Learning nanobody design against an Eikenella DUF2147 protein

The target is a DUF2147 domain-containing protein from Eikenella: MKAFLPFLLLATALPAIARPPADFSGHWVGREVDGSIDNQFKMSLEQQGDTVSGKWSHSISRASQENVPDSSGKVRGIIRNGRLTLEYCTEKSPAPQSSLYPPCPQYHRSFGYYVLQSDDTLMERKDNGFRPETYIIWHRDRKN

The starting nanobody, numbered sequentially along its chain, is: EVQLVESGGGLVQAGGSLRLSCVASGITIGRHVLAWYRQPPGNERDWVATIQGDEGFYADSVKGRFTVSRDNAKNTLYLQMNSLEPEDTATYYCWDARATIWGQGTLVTVSS

Structure prediction before any mutation:
Amino acid sequence: MKAFLPFLLLATALPAIARPPADFSGHWVGREVDGSIDNQFKMSLEQQGDTVSGKWSHSISRASQENVPDSSGKVRGIIRNGRLTLEYCTEKSPAPQSSLYPPCPQYHRSFGYYVLQSDDTLMERKDNGFRPETYIIWHRDRKN
Amino acid sequence: EVQLVESGGGLVQAGGSLRLSCVASGITIGRHVLAWYRQPPGNERDWVATIQGDEGFYADSVKGRFTVSRDNAKNTLYLQMNSLEPEDTATYYCWDARATIWGQGTLVTVSS
Repeated sequence: MKAFLPFLLLATALPAIARPPADFSGHWVGREVDGSIDNQFKMSLEQQGDTVSGKWSHSISRASQENVPDSSGKVRGIIRNGRLTLEYCTEKSPAPQSSLYPPCPQYHRSFGYYVLQSDDTLMERKDNGFRPETYIIWHRDRKN
Repeated sequence: EVQLVESGGGLVQAGGSLRLSCVASGITIGRHVLAWYRQPPGNERDWVATIQGDEGFYADSVKGRFTVSRDNAKNTLYLQMNSLEPEDTATYYCWDARATIWGQGTLVTVSS
């Protein structure tokens, strides 16, 4: 008389792999073409905890013009609930200094907010009272 | 061709009102930061007002008297100017920050 003990299934708990926190740090490039205007936007961002700081620049190319001077400045921001809200100030502009707004160190809130869609894609969005709209899709520049 | 064209300027008595328009062509302004500037005779071009999204920002000298707005369906930026003063006399320019382009200006003269 042989009794077979049932095999005890050992349930192994796999360790939970902690997802890395969202990381907005990096060099980001956005582009928008509107009519004959080809806009290139860049940001260099550094995240520390829930805060972000960095620099921005904007270049344009027009079909009828050879050269349009760049504009640039500083950004700062705060992350809440996976949304980055940025403020901008301007250091350089092709317009006279009195035509800059807001001149550094005065900051104004950006049009919308930013969400990481993936490690390499940053979505610039604004709520229109009902649902978000995506305005510029930013791509991480890893080649430098 | 990308253009901004201002209109609605003219001669007005102090205390009066004007509404300026800036019509864009060759671009769609709906997501752009747009601004009004003014250049008084013999002076530098000064910032007046900016619209970002649906939010307006104003120079201290015009707060409470001027209102910036836009109508995206008409591709048009507006400046409502109330309680005009002789110091408001200037050529008014619209500016699109995204396109980095100025209009040609519209003259506002406020007589006392």

Every structure and outcome here is a computed prediction, with no experiment to confirm it.

What is the verdict on changing the binder's arginine 98 to serine in CDR3? The starting design has no reliable placement on the target, so Arg98's partners are unknown.

Result: Unfavorable, with weaker predicted binding. This candidate cannot be placed either, so contacts offer no explanation. The starting design remains the current lead.

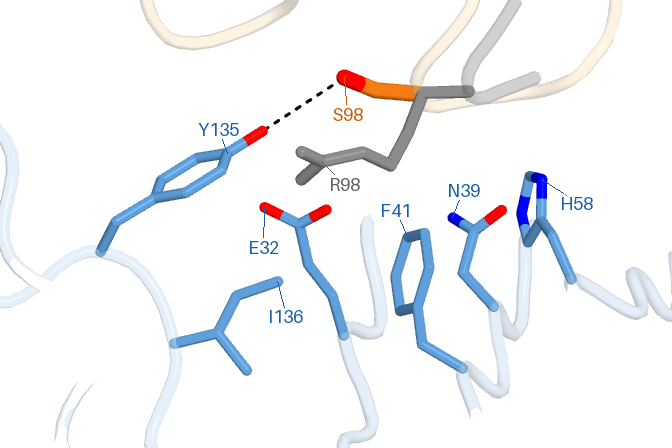
Arginine 98 to serine, with the old side chain gray, the new one orange, and target residues including Glu32, Asn39 and Phe41 blue. The close-ups each come from a single predicted structure, whose polar contacts are dashed; the text follows the consensus of the predictions, so the two can differ.

Is changing valine 33 to phenylalanine, at a CDR1 position with no known contacts, bad news for binding?

Result: No, the prediction is about neutral. The binding arrangement stays uncertain, and the replacement is not kept.

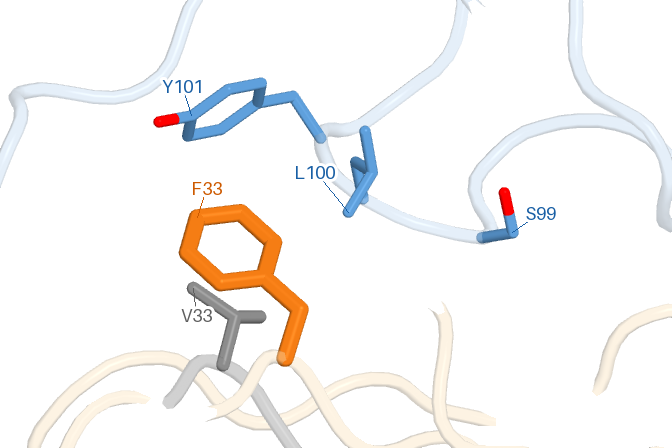
Valine 33 to phenylalanine, beside target Ser99, Leu100 and Tyr101.

How does a candidate fare with glutamine 52 to glutamate in CDR2 and threonine 100 to histidine in CDR3? Neither original residue has an established partner.

Result: It is predicted to fare worse than the current lead. With no trustworthy structure and two simultaneous replacements, the cause stays open.

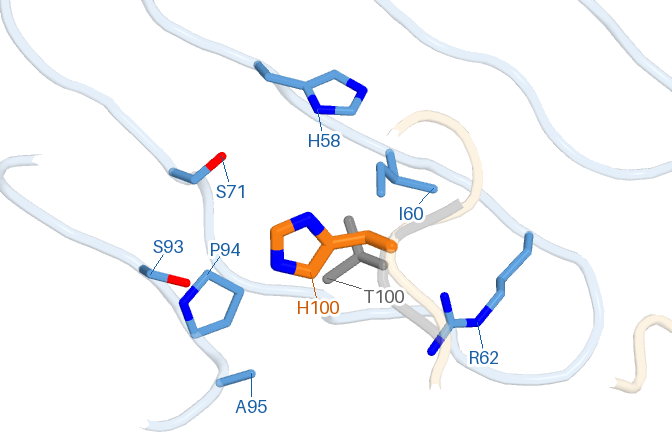
Threonine 100 to histidine, near target His58, Ile60 and Arg62.

True or false: would threonine 28 to glutamate in CDR1, together with threonine 100 to proline, cost the still unplaced nanobody some binding?

Result: True, predicted binding falls. There are again no dependable contacts to explain why, and both replacements are dropped.

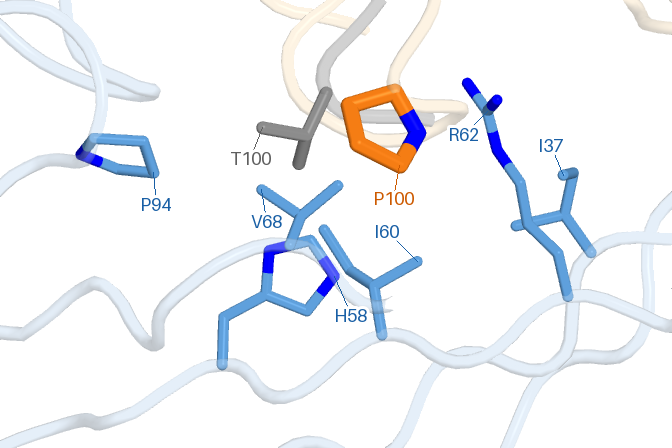
Threonine 100 to proline, near target Ile37, His58 and Ile60.

Would threonine 28 to asparagine, with phenylalanine 57 to glutamate in CDR2, raise or lower binding? What the old residues touch is unknown.

Result: Raise it greatly, the prediction says. The nanobody now has a definite placement, where Asn28 makes a backbone hydrogen bond to target Asp34 and Glu57 hydrogen-bonds to target Ser99. A carboxylate may suit that polar loop better than a phenyl ring, though neither replacement can be credited alone. This candidate becomes the current lead.

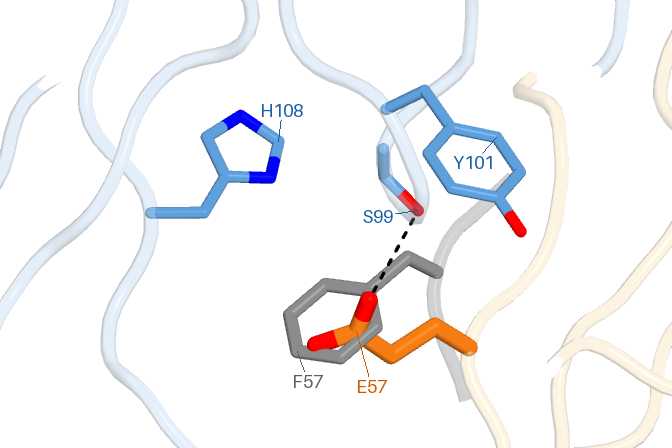
Phenylalanine 57 to glutamate, with target Ser99, Tyr101 and His108.

Does binding go down after changing alanine 99 to valine in CDR3? The alanine makes a backbone hydrogen bond to target Arg62.

Result: No, modelled binding stays about level. Val99 rests against target Ile37 instead, so a nonpolar contact may be offsetting the lost bond. The current lead keeps alanine.

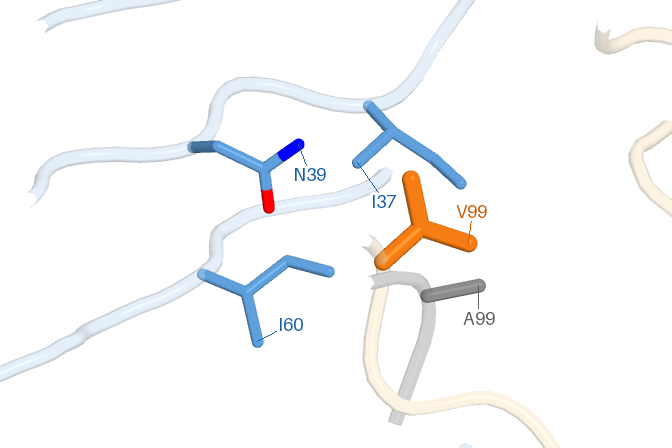
Alanine 99 to valine, with target Ile37, Asn39 and Ile60.

What is the verdict on valine 33 to phenylalanine in the current lead, where the valine lies against target Leu100?

Result: Favorable, with stronger predicted binding. Phe33 reaches both Leu100 and Phe111 of the target, probably covering this hydrophobic patch more fully. Nearby, binder Thr50 gains a hydrogen bond to target Ser99, while Gln52 and Glu57 settle against target Leu100 and Ser99, respectively. The same replacement was neutral earlier, which suggests that it needs an established interface to help. Phe33 is carried forward.

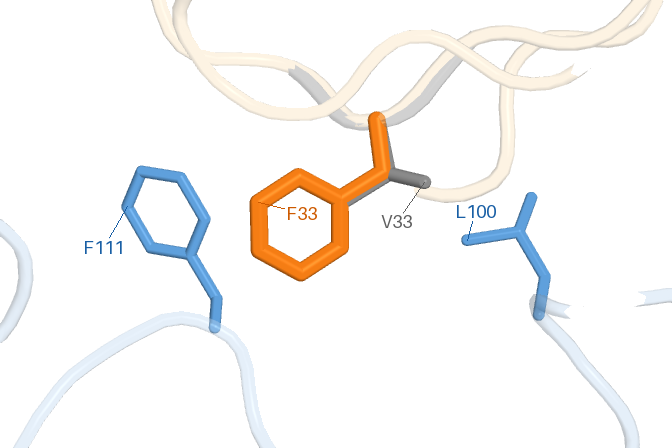
Valine 33 to phenylalanine, with target Leu100 and Phe111.

Is it bad news to combine arginine 31 to histidine in CDR1 with glutamate 55 to aspartate in CDR2? Arg31 forms a salt bridge with target Glu133, hydrogen-bonds to the backbone of Thr134 and leans on Tyr135. Binder Glu55 forms a salt bridge with target Lys126.

Result: Yes, predicted binding suffers badly, and the placement becomes uncertain. Both side chains are shorter and histidine is mostly uncharged, so either salt bridge could fail. Neither replacement is kept.

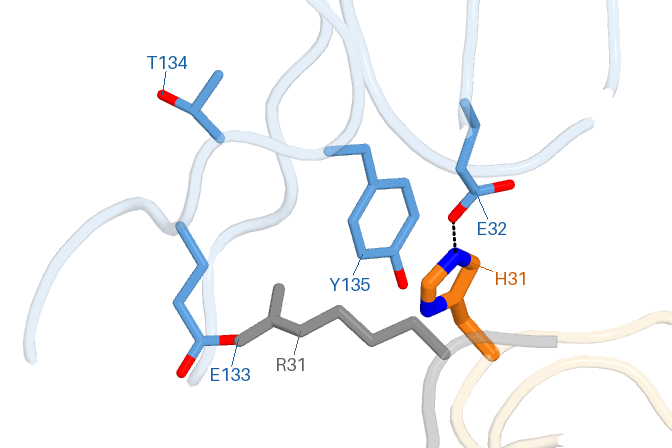
Arginine 31 to histidine, near target Glu133, Thr134 and Tyr135.

How does arginine 31 to tyrosine fare on its own, given the arginine's contacts with target Glu133, Thr134 and Tyr135?

Result: It fares far worse in the prediction, leaving no reliable complex. Tyrosine can stack and hydrogen-bond but carries no positive charge, so arginine's pairing with the target's Glu133 probably matters. Arg31 stays.

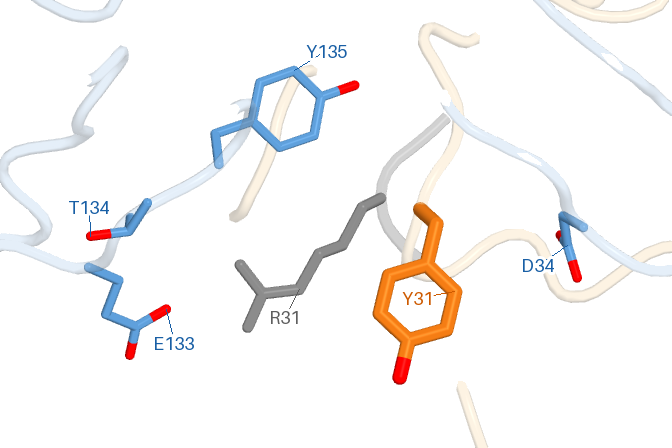
Arginine 31 to tyrosine, near target Asp34, Glu133 and Tyr135.

True or false: would glycine 26 to phenylalanine in CDR1 cost binding? The glycine only grazes target Asp34 and Gly35.

Result: False, predicted binding is roughly retained. Phe26 merely brushes target Gly35, suggesting a peripheral position where a ring adds little. The current lead is unchanged.

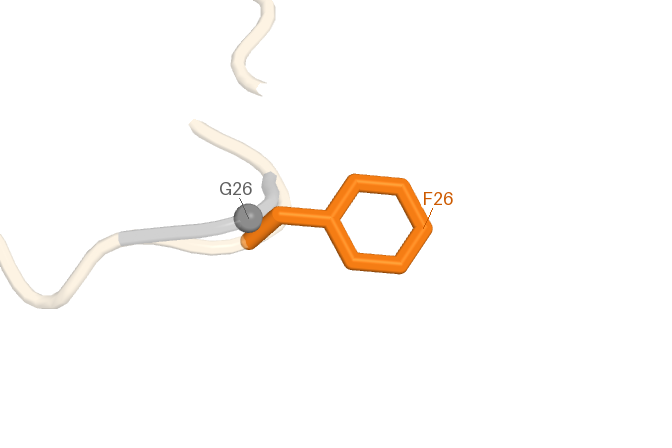
Glycine 26 to phenylalanine, with no target residue near enough to draw.

Would alanine 97 to valine in CDR3 raise or lower binding? The alanine makes only faint contact with target His58, Leu100 and Tyr101.

Result: Lower it sharply, by prediction, and the nanobody can no longer be placed with confidence. A branched side chain may crowd the interface or reshape CDR3, so light contact need not mean spare room. Ala97 stays.

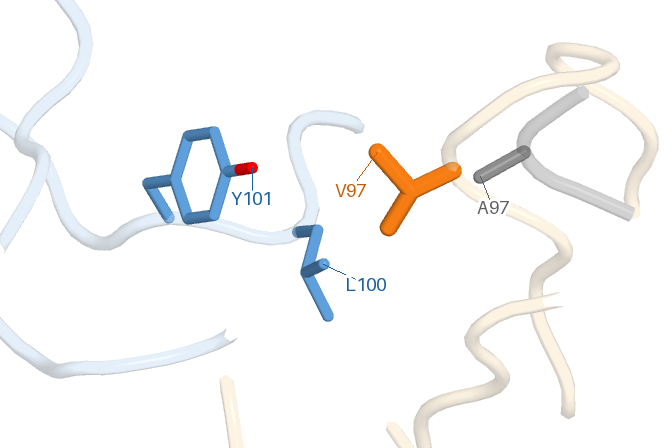
Alanine 97 to valine, with target Leu100 and Tyr101.

Does binding go down with phenylalanine 33 to tyrosine plus glutamate 55 to aspartate? Phe33 sits against target Leu100 and Phe111, while Glu55 pairs with target Lys126.

Result: Yes, modelled binding goes down. Tyr33 keeps both contacts and adds a hydrogen bond to the backbone of target Phe111. Asp55 touches that phenylalanine but lacks the salt bridge, and binder Gln52 loses contact with target Leu100. The shorter acid may not reach the lysine, although the tyrosine could also contribute. Both are dropped.

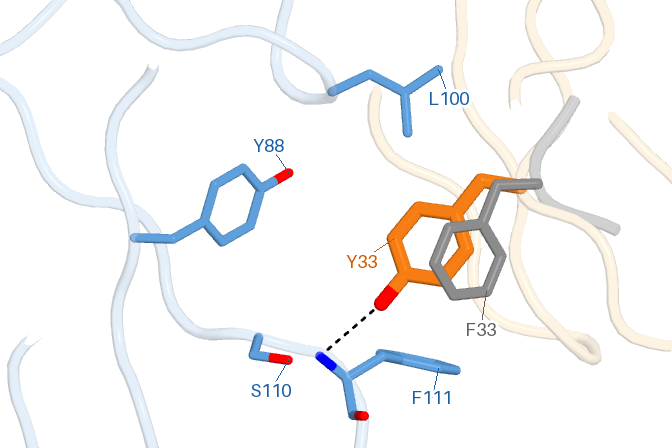
Phenylalanine 33 to tyrosine, with target Tyr88, Leu100, Ser110 and Phe111.

What is the verdict on phenylalanine 33 to isoleucine, at that same patch of target Leu100 and Phe111?

Result: Unfavorable, as computed binding weakens. Ile33 touches only the leucine, and the contacts that binder Thr50, Gln52 and Glu57 gained alongside Phe33 disappear. The patch seems to need a ring's reach as well as hydrophobicity, and Phe33 stays.

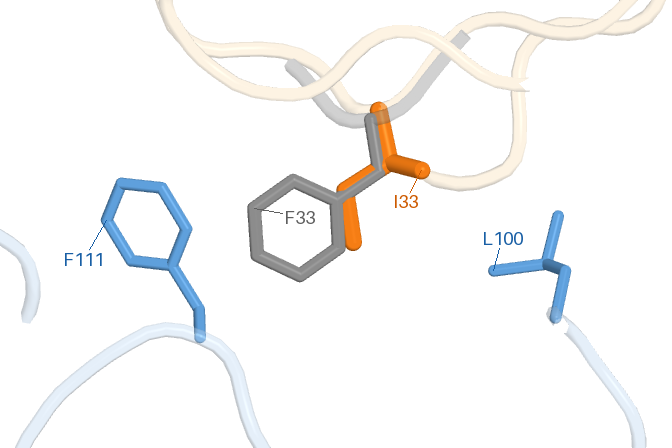
Phenylalanine 33 to isoleucine, with target Leu100 and Phe111.

Is glutamate 57 to glycine, combined with threonine 100 to serine, bad news? Glu57 lies against target Ser99 and hydrogen-bonds to it and to His108. Binder Thr100 touches target Ile60 and makes a backbone hydrogen bond to Arg62.

Result: Yes, expected binding drops steeply, and no dependable placement remains. Glycine removes the hydrogen-bonding side chain and serine removes a methyl group, so either or both could be responsible. The current lead stands.

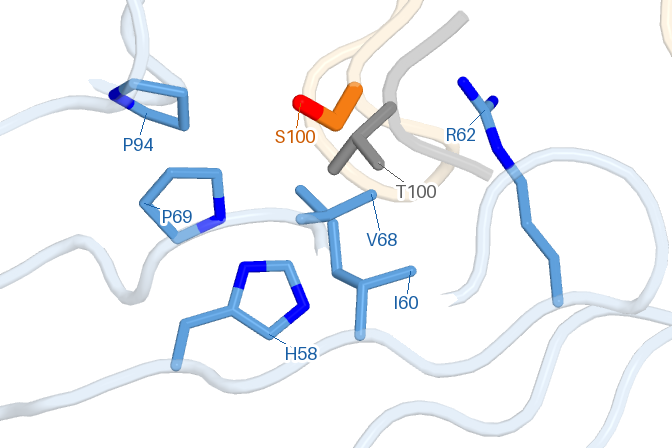
Threonine 100 to serine, near target His58, Ile60 and Arg62.

How does glutamine 52 to arginine fare against the current lead? The glutamine rests on target Leu100 and Phe111.

Result: It is predicted to fare better. Arg52 keeps both contacts and hydrogen-bonds to the backbone of target Arg109. Elsewhere, binder Arg98 gains contact with target Asn39, while Thr100 loses its backbone bond to target Arg62. The long side chain plausibly covers the patch while its tip bonds beyond it, outweighing the nearby positive charge of Arg109. This candidate becomes the current lead.

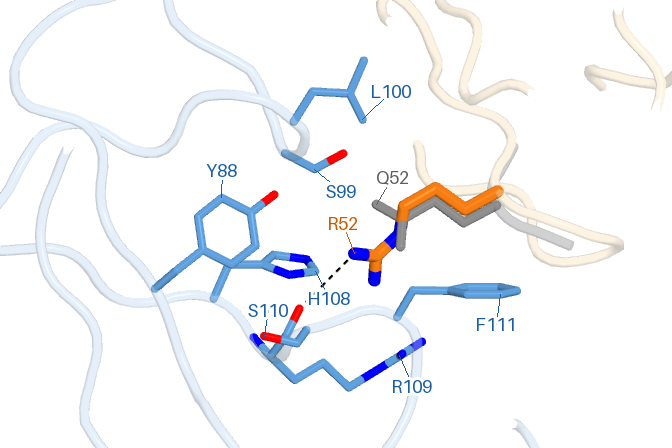
Glutamine 52 to arginine, near target Leu100, Arg109 and Phe111.

True or false: would arginine 98 to serine cost this lead some binding? Arg98 now forms a salt bridge with target Glu32 and lies against Asn39 and Phe41.

Result: True, the predicted loss is large, and the placement becomes unreliable. Serine is probably too short to supply that packing and has no charge for the salt bridge. Arg98 stays.

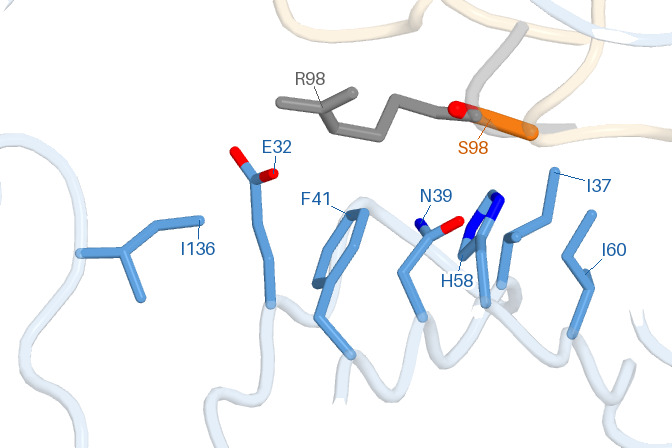
Arginine 98 to serine, near target Glu32, Asn39 and Phe41.

The best design overall carries Asn28, Phe33, Arg52 and Glu57, and is predicted to bind far better than the start, through a confidently modelled interface: EVQLVESGGGLVQAGGSLRLSCVASGINIGRHFLAWYRQPPGNERDWVATIRGDEGEYADSVKGRFTVSRDNAKNTLYLQMNSLEPEDTATYYCWDARATIWGQGTLVTVSS

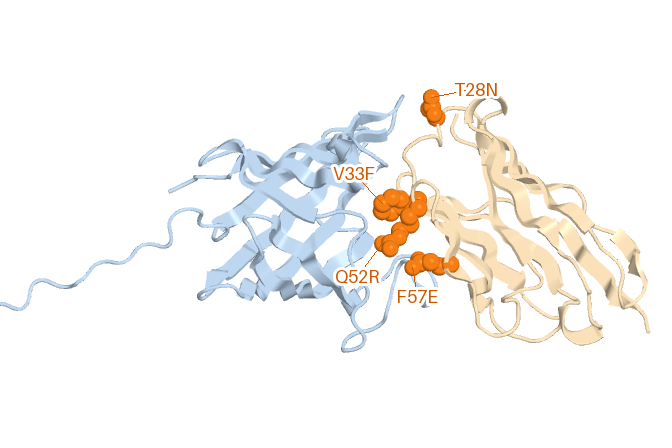
The whole final complex, with the target pale blue, the binder pale orange, and side chains that differ from the start as orange spheres.

Against this target, the predictions favor a hydrophobic contact supported by matched charges. The target's Leu100 and Phe111 are best covered by phenylalanine at binder position 33 and a long, hydrogen-bonding arginine at 52. Binder Arg31 and Arg98 pair with target Glu133 and Glu32, respectively, while binder Glu55 pairs with target Arg109 and Lys126.

Polar contacts come from Asn28 and Glu57, favored as a pair, the former bonding through backbone to target Asp34 and the latter to target Ser99 and His108. Binder Tyr37, Trp47, Trp95 and Trp102, none of them varied, line the target loop from Pro94 to Tyr101 with aromatic side chains.

The predictions argue against giving up Arg31 or Arg98, placing an aliphatic side chain at 33, or enlarging Ala97 to valine. Shortening Glu55 or Glu57 and replacing Thr100 also look risky, though these appear only in paired replacements. Extra bulk at 26 or 99 brings no predicted gain.